A binder for this site on the MmcQ-like protein from Campylobacterota has to satisfy two kinds of chemistry at once. Aromatic and aliphatic side chains offer surface to bury, but they lie among charged groups and exposed backbone that need polar partners once water is displaced.

Target sequence: MNFEQLDTYIRAKQGVTFDYPFDEKVRVYRIAEKMFALTSEDRPISVNLKFDPLYALELRSLYKGIIAGYHMNKKHWNTVTVEDSDVDDETVKELIDHSYDLVYEKLTKKQKALLG

Starting nanobody (VHH): EVQLVESGGGLVQPGGSLRLSCAASGRTISIIYMAWYRQAPGKGRELVAGIDYDGDTDYADSVKGRFTISRDNAKNTLYLQMNSLRPEDTAVYYCVAVRPTSVTPEYYNDNENRYWGQGTLVTVSS

Predicted complex (target, then binder):
């Protein structure tokens, strides 16, 4: 999966916005102002995602392309290499959905209503 | 360079409370993740609590329900409220701040993007 494919999939999800809160390169994807994915165009393309901690441990043991989030809270955040990776595109999409859903579940009813 | 300065450590009786602070000094930068680590005498350094830019927190099992981490993004200041303190909480507490980077994992260098404070001693004893 390249950056354009990754970006297109993430932005197709309901209520997704993005910004660059730290620098000009690290793109942060949000729903209701909460981060659920971070990436950049630097290759090989990777994305930082939230996983349930026990699920994260399992995934890290199964895939070379999944490691603890190297500049995030390593319990919850994970770096997924998506370009030239042992993590196929279908799995990457499922993991993006998982991260989105974890953040969505913690939103208030008002916040969820604003996402439409 | 970012310099982290911890304060608020000291001697406290079991059951007591302390509030640690960690202020960034030097240049102003956005910090994606901050944490408290501690090191007891003769032991390795362990994570106590962490907080990300959005305010999502995580705690070591040994401190859940007793310690509360918080941050003020406008001031780049990290706090740790420690309640119901126990003798086993005795340690030097270190503040950590992590700067985000576009550098991929294979080129990432912790020494360039992860900053440590000098530590503040907390002693819990009667």
């Amino acid at each position: 999966m390249n950056f354009e494919q990754l970006d297109t999939y993430i932005r197709a999800k309901q209520g997704v916005t993005f910004d660059y809160p730290f620098d000009e390169k690290v793109r942060v994807y949000r729903i209701a102002e909460k981060m659920f994915a971070l990436t950049s165009e630097d290759r090989p393309i990777s994305v930082n995602l939230k996983f349930d901690p026990l699920y994260a441990l399992e995934l890290r043991s199964l895939y070379k392309g999944i490691i603890a989030g190297y500049h995030m809270n390593k319990k919850h955040w994970n770096t997924v290499t998506v370009e030239d990776s042992d993590v196929d595109d279908e799995t990457v999409k499922e993991l993006i959905d998982h991260s989105y859903d974890l953040v969505y579940e913690k939103l208030t009813k008002k916040q969820k209503a604003l996402l439409g | 360079e970012v310099q982290l300065v911890e304060s608020g450590g000291g001697l406290v009786q079991p059951g007591g409370s302390l509030r640690l602070s960690c202020a960034a000094s030097g240049r102003t930068i956005s910090i994606i993740y901050m944490a408290w680590y501690r090191q007891a005498p003769g032991k390795g350094r362990e994570l106590v609590a962490g907080i990300d830019y959005d305010g999502d927190t995580d705690y070591a099992d040994s401190v859940k329900g007793r310690f509360t981490i918080s941050r003020d993004n406008a001031k780049n200041t990290l706090y740790l409220q420690m309640n119901s303190l126990r003798p086993e909480d005795t340690a030097v507490y270190y503040c950590v701040a992590v700067r985000p980077t576009s550098v991929t994992p294979e080129y990432y260098n912790d020494n360039e993007n992860r900053y440590w404070g000098q530590g503040t001693l907390v002693t819990v004893s009667s």

All structures and binding effects here are a prediction model's estimates, presumably reasonable but not measured. Numbering is sequential along each chain and follows no antibody scheme, and residues belong to the binder unless assigned to the target. Each design is made from, and compared with, the best so far, called the template.

## Design 1

With p.Asp52Tyr, p.Arg99Tyr and p.Pro105Glu, predicted binding is greatly reduced. In the template, Pro105 of CDR3 rests against target Ile67 and Tyr70, while the other two residues hardly reach the target. A charge beside that nonpolar patch may be costly, but the variant cannot be placed reliably, so the cause is uncertain.

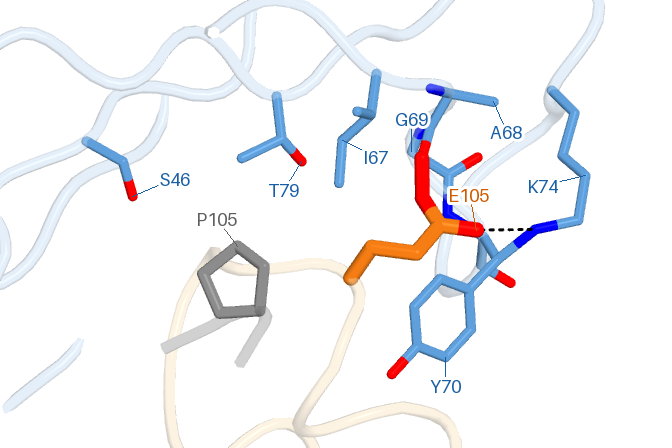
Substitution p.Pro105Glu near target Ile67, Tyr70 and Thr79, with the old side chain gray, the new one orange and target residues blue. The close-ups each come from a single predicted structure, whose polar contacts are dashed; the text counts only contacts that most of the models share.

## Design 2

The single CDR3 substitution p.Thr104Asn strengthens the modelled interaction. Threonine only leans on target Pro44, whereas asparagine hydrogen-bonds to the backbone of target Asp42, Arg43 and Pro44. The amide's longer reach probably outweighs the loss of two hydrogen bonds to target Tyr70 elsewhere. This design becomes the template.

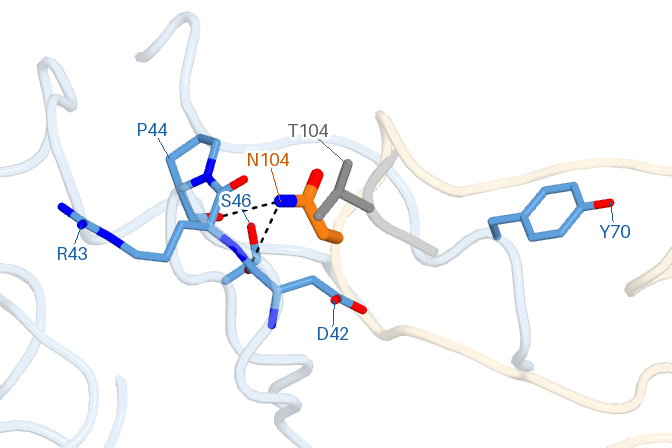
Substitution p.Thr104Asn beside target Asp42, Arg43 and Pro44.

## Design 3

Combining p.Asp54Gln, p.Thr57Val and p.Ser102Ala reduces predicted binding. In CDR2, Gln54 preserves the contacts with target Lys34 and Met35, and position 57 is marginal. In CDR3, Ala102 lacks the hydroxyl that bonds to target Ser40 and Asp42, a likely cause though not an isolated one.

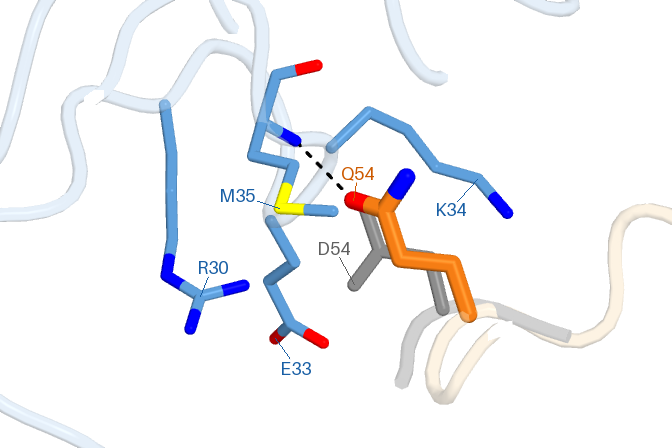
Substitution p.Asp54Gln with target Arg30, Lys34 and Met35.

## Design 4

The modelled interaction gets much weaker with p.Tyr33Arg, p.Pro100Asp and p.Pro105Leu. Template Tyr33 meets target Met72 and Asn73, Pro100 meets target Phe22, Val26 and His71, and Pro105 meets target Ile67 and Thr79. Two new charges and a bulkier side chain plausibly disrupt these largely nonpolar contacts, although no dependable complex emerges.

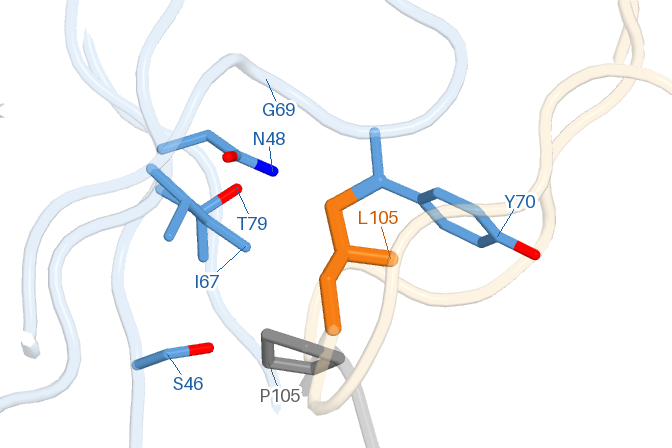
Substitution p.Pro105Leu near target Ile67, Tyr70 and Thr79.

## Design 5

Together, p.Pro100Ile, p.Tyr107Asp and p.Arg114Val improve predicted binding. Ile100 retains proline's partners, target Phe22, Val26 and His71, and may fill the space between them better. The other changes look less helpful: Asp107 approaches the like-charged target Asp42, and Val114 gives up a hydrogen bond to the backbone of target Tyr70. All three CDR3 substitutions are carried forward.

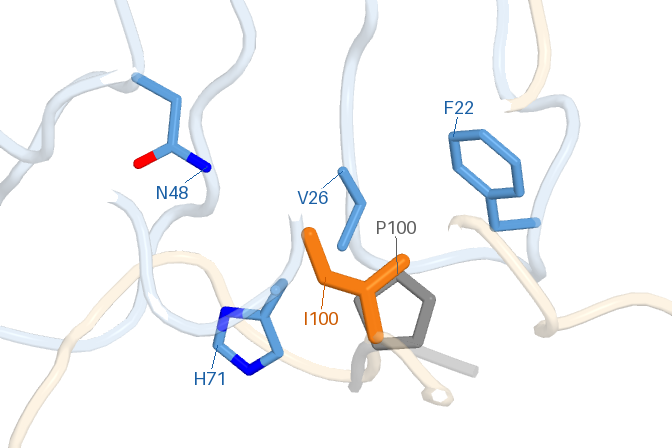
Substitution p.Pro100Ile among target Phe22, Val26 and His71.

## Design 6

Introducing p.Ile100Leu, p.Asn104Ser and p.Tyr108Phe weakens the modelled interaction. Leu100 keeps the same neighbours, and Phe108 still lies against target Tyr70 and His71. Ser104 loses the hydrogen bonds to the backbone of target Arg43 and Pro44, suggesting that serine is too short here.

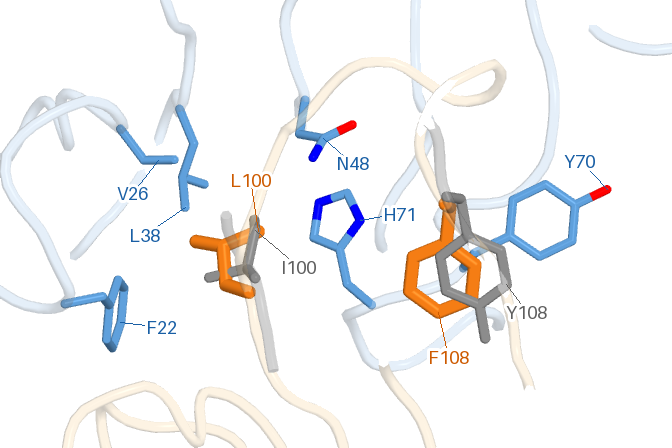
Substitutions p.Ile100Leu and p.Tyr108Phe with target Phe22, Val26, Tyr70 and His71.

## Design 7

Predicted binding is reduced by p.Tyr53Ala, p.Ile100Leu and p.Val103Leu. Val103 nestles against target strand residues Leu38, Thr39, Ser46, Val47 and Asn48. Leucine exchanges the last three for target Val26, and neighbouring Ser102 loses two hydrogen bonds, as though the larger side chain displaces the loop. Ala53 also loses target Pro21, so the cost may be shared.

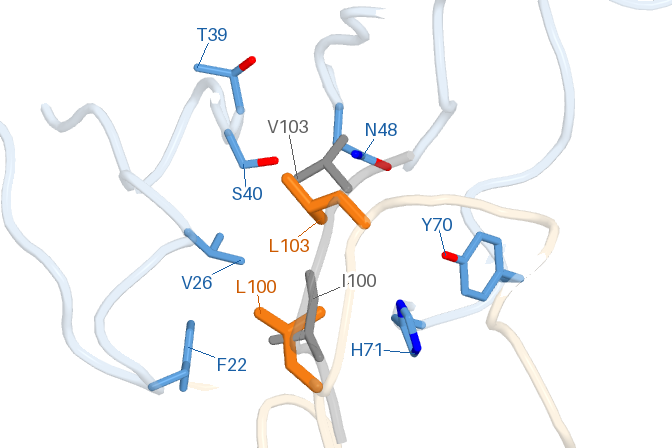
Substitutions p.Val103Leu and p.Ile100Leu near target Val26, Thr39, Ser40 and Asn48.

## Design 8

With p.Ile100His, p.Val103Asn and p.Pro105Tyr, the modelled interaction becomes far weaker. Three nonpolar CDR3 residues, which cover target Phe22, Leu38 and Ile67 respectively, turn more polar or bulkier at once. Poorer hydrophobic fit is a reasonable inference, but the new arrangement is too uncertain to inspect.

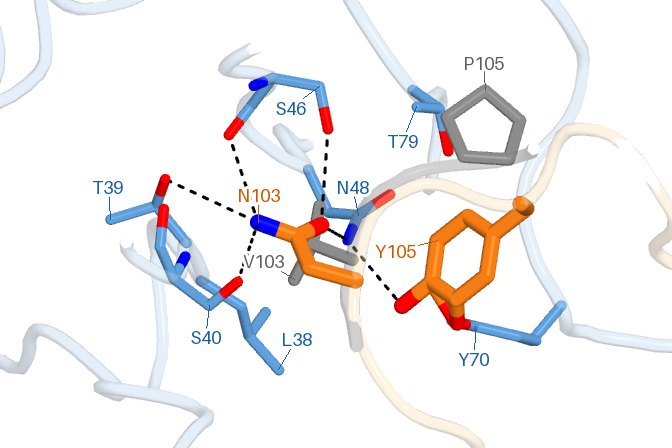
Substitutions p.Val103Asn and p.Pro105Tyr with target Leu38, Asn48, Tyr70 and Thr79.

## Design 9

The set p.Ile29Ser, p.Tyr53Val and p.Val114Arg improves predicted binding. In CDR1, Ser29 replaces a glancing contact with a hydrogen bond to target Asp23. In CDR2, Val53 keeps target Phe22 and trades target Pro21 for Met35. Either could help, as could a salt bridge from Asp58 to target Lys75, while the restored Arg114 only grazes target Tyr70. All three enter the template.

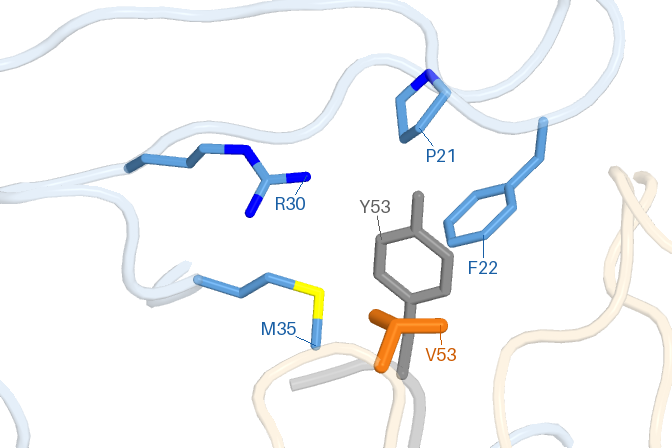
Substitution p.Tyr53Val beside target Pro21, Phe22 and Met35.

## Design 10

Predicted binding falls sharply with p.Ser30Gly, p.Tyr33Phe and p.Asp58Gly. They remove the carboxylate that pairs with target Lys75 and the hydroxyl of a ring adjoining target Met72 and Asn73. Two glycines may also loosen the loops. Without a trustworthy model of this complex, these explanations remain tentative.

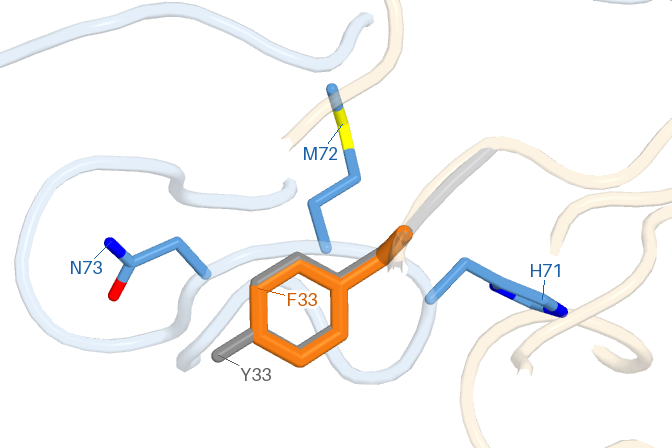
Substitution p.Tyr33Phe, laid onto the template's pose, near target His71, Met72 and Asn73.

## Design 11

The pair p.Asp107Tyr and p.Tyr108Thr makes the modelled interaction stronger. The restored Tyr107 lies against target Asp42, presumably relieving repulsion between two carboxylates. Thr108 maintains contact with target Tyr70 and His71 despite its smaller size. Their separate contributions are unknown, and both are retained.

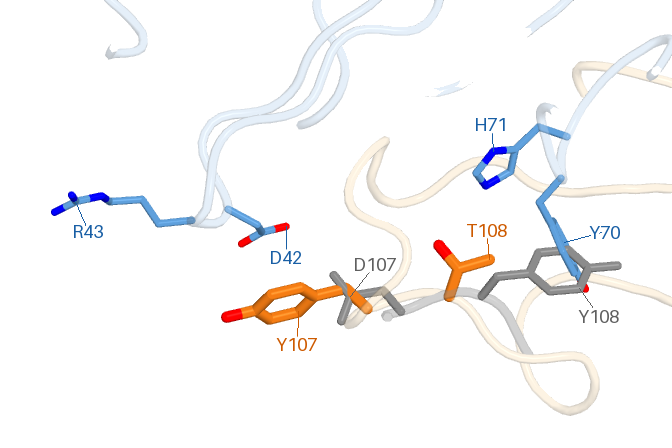
Substitutions p.Tyr108Thr and p.Asp107Tyr with target Asp42, Tyr70 and His71.

## Design 12

Making p.Asn104Tyr and p.Asp110Tyr greatly reduces predicted binding. Tyr104 touches target Pro44 but forfeits asparagine's hydrogen bonds to that loop's backbone. Tyr110 still engages target Tyr70, although Val98 and Asn113 no longer do. The loss at position 104 fits the threonine and serine results, but either substitution may contribute.

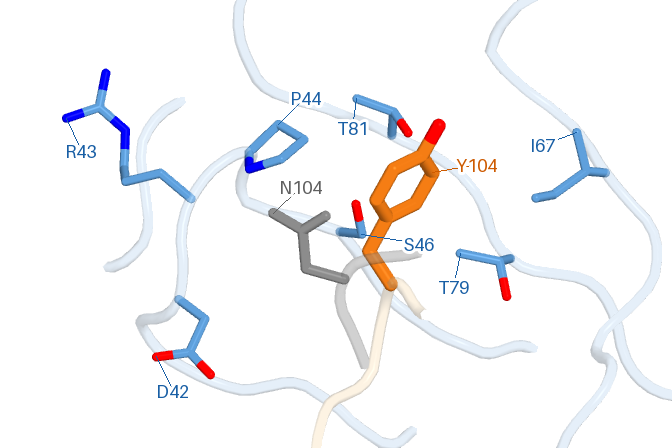
Substitution p.Asn104Tyr beside target Asp42, Arg43 and Pro44.

## Design 13

After p.Val53Ile and p.Thr57Ser, predicted binding is essentially unchanged. Isoleucine meets target Phe22 and Met35 just as valine does, and neither residue at position 57 makes a lasting contact. The template stays as it is.

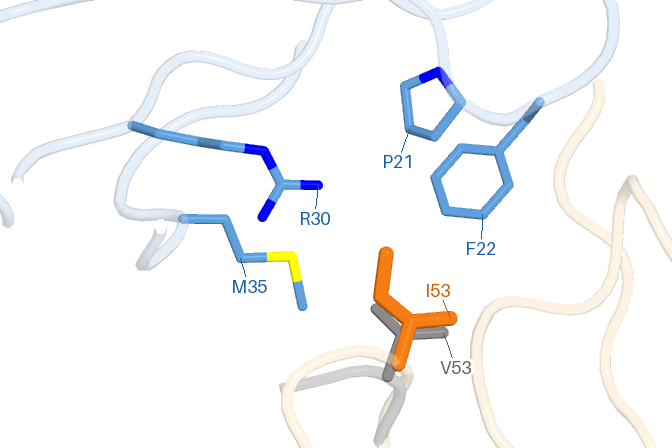
Substitution p.Val53Ile near target Phe22 and Met35.

## Design 14

The substitutions p.Asp54Ile, p.Ile100Asn and p.Thr108Arg weaken the modelled interaction severely. Isoleucine cannot reproduce the salt bridge from Asp54 to target Arg30, Asn100 is polar where the template covers target Phe22 and Val26, and Arg108 adds bulk and charge. Any could be responsible, and the variant finds no convincing placement.

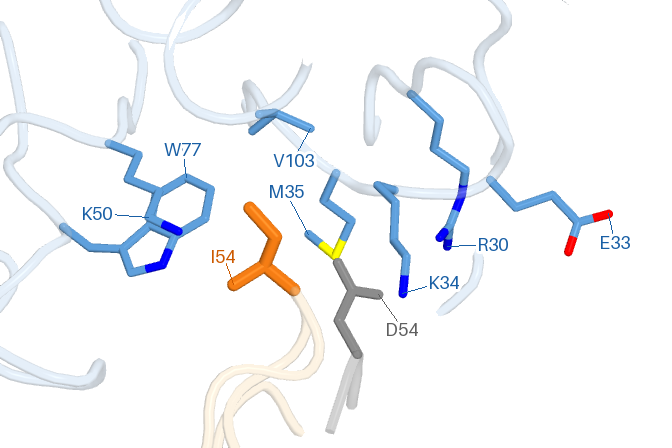
Substitution p.Asp54Ile with target Arg30, Lys34, Met35 and Lys50.

## Design 15

With p.Ser29Asp, p.Tyr33Phe and p.Pro105Asn, predicted binding is much reduced. Asp29 loses the hydrogen bond to target Asp23, perhaps through charge repulsion, and Asn105 only skims target Ile67 and Thr79, where proline sits closely. Phe33 still contacts target Met72, so the other two are the more evident suspects.

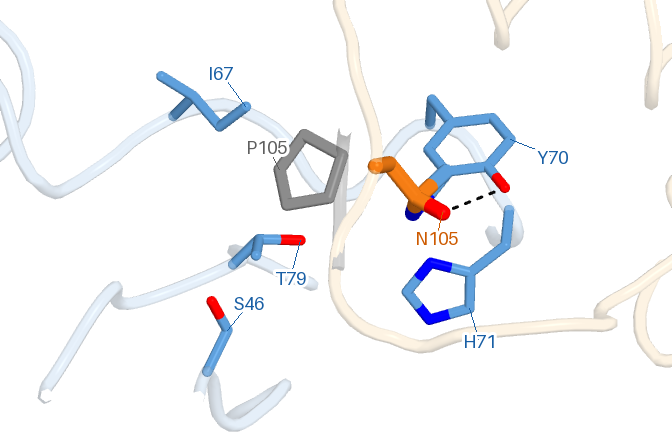
Substitution p.Pro105Asn near target Ile67, Tyr70 and Thr79.

## What the predictions favor

Design 11 is the best overall, with a confidently modelled interface and predicted binding far stronger than at the start. Its net changes are p.Ile29Ser, p.Tyr53Val, p.Pro100Ile, p.Thr104Asn and p.Tyr108Thr.

Final sequence: EVQLVESGGGLVQPGGSLRLSCAASGRTSSIIYMAWYRQAPGKGRELVAGIDVDGDTDYADSVKGRFTISRDNAKNTLYLQMNSLRPEDTAVYYCVAVRITSVNPEYTNDNENRYWGQGTLVTVSS

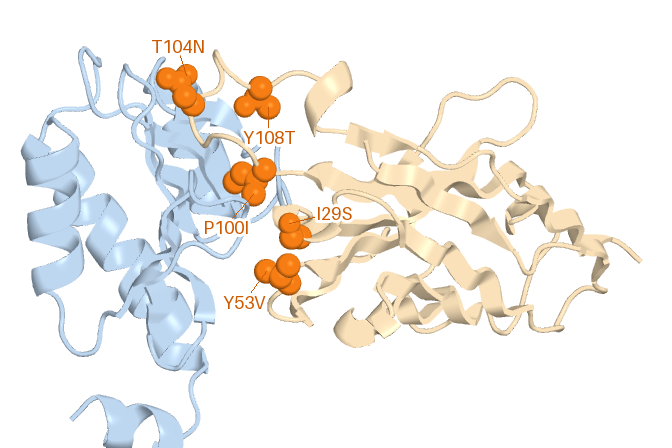
The whole final complex, with the target pale blue, the binder pale orange and side chains that differ from the start as orange spheres.

The predictions favor a CDR3 that interleaves nonpolar side chains with hydrogen-bonding ones. Ile100 covers target Phe22, Val26 and His71, compact Val103 fits against the target strands, and Pro105 meets target Ile67 and Thr79. Between them, Ser102 bonds to target Ser40 and Asp42, and Asn104 to the target backbone from Asp42 to Pro44. Only the preference for Asn104 is tested in isolation.

Around this core, the models favor a small polar residue at 29 facing target Asp23, valine or isoleucine at 53, and uncharged residues at 107 and 108. The best design also retains Tyr33 against target Met72, and Asp54 and Asp56 opposite target Arg30 and Lys50. The combined substitutions argue against polar or charged residues at 100, enlarging Val103 or making it polar, replacing Ser102, Asn104 or Pro105, and placing carboxylates beside target Asp23 or Asp42.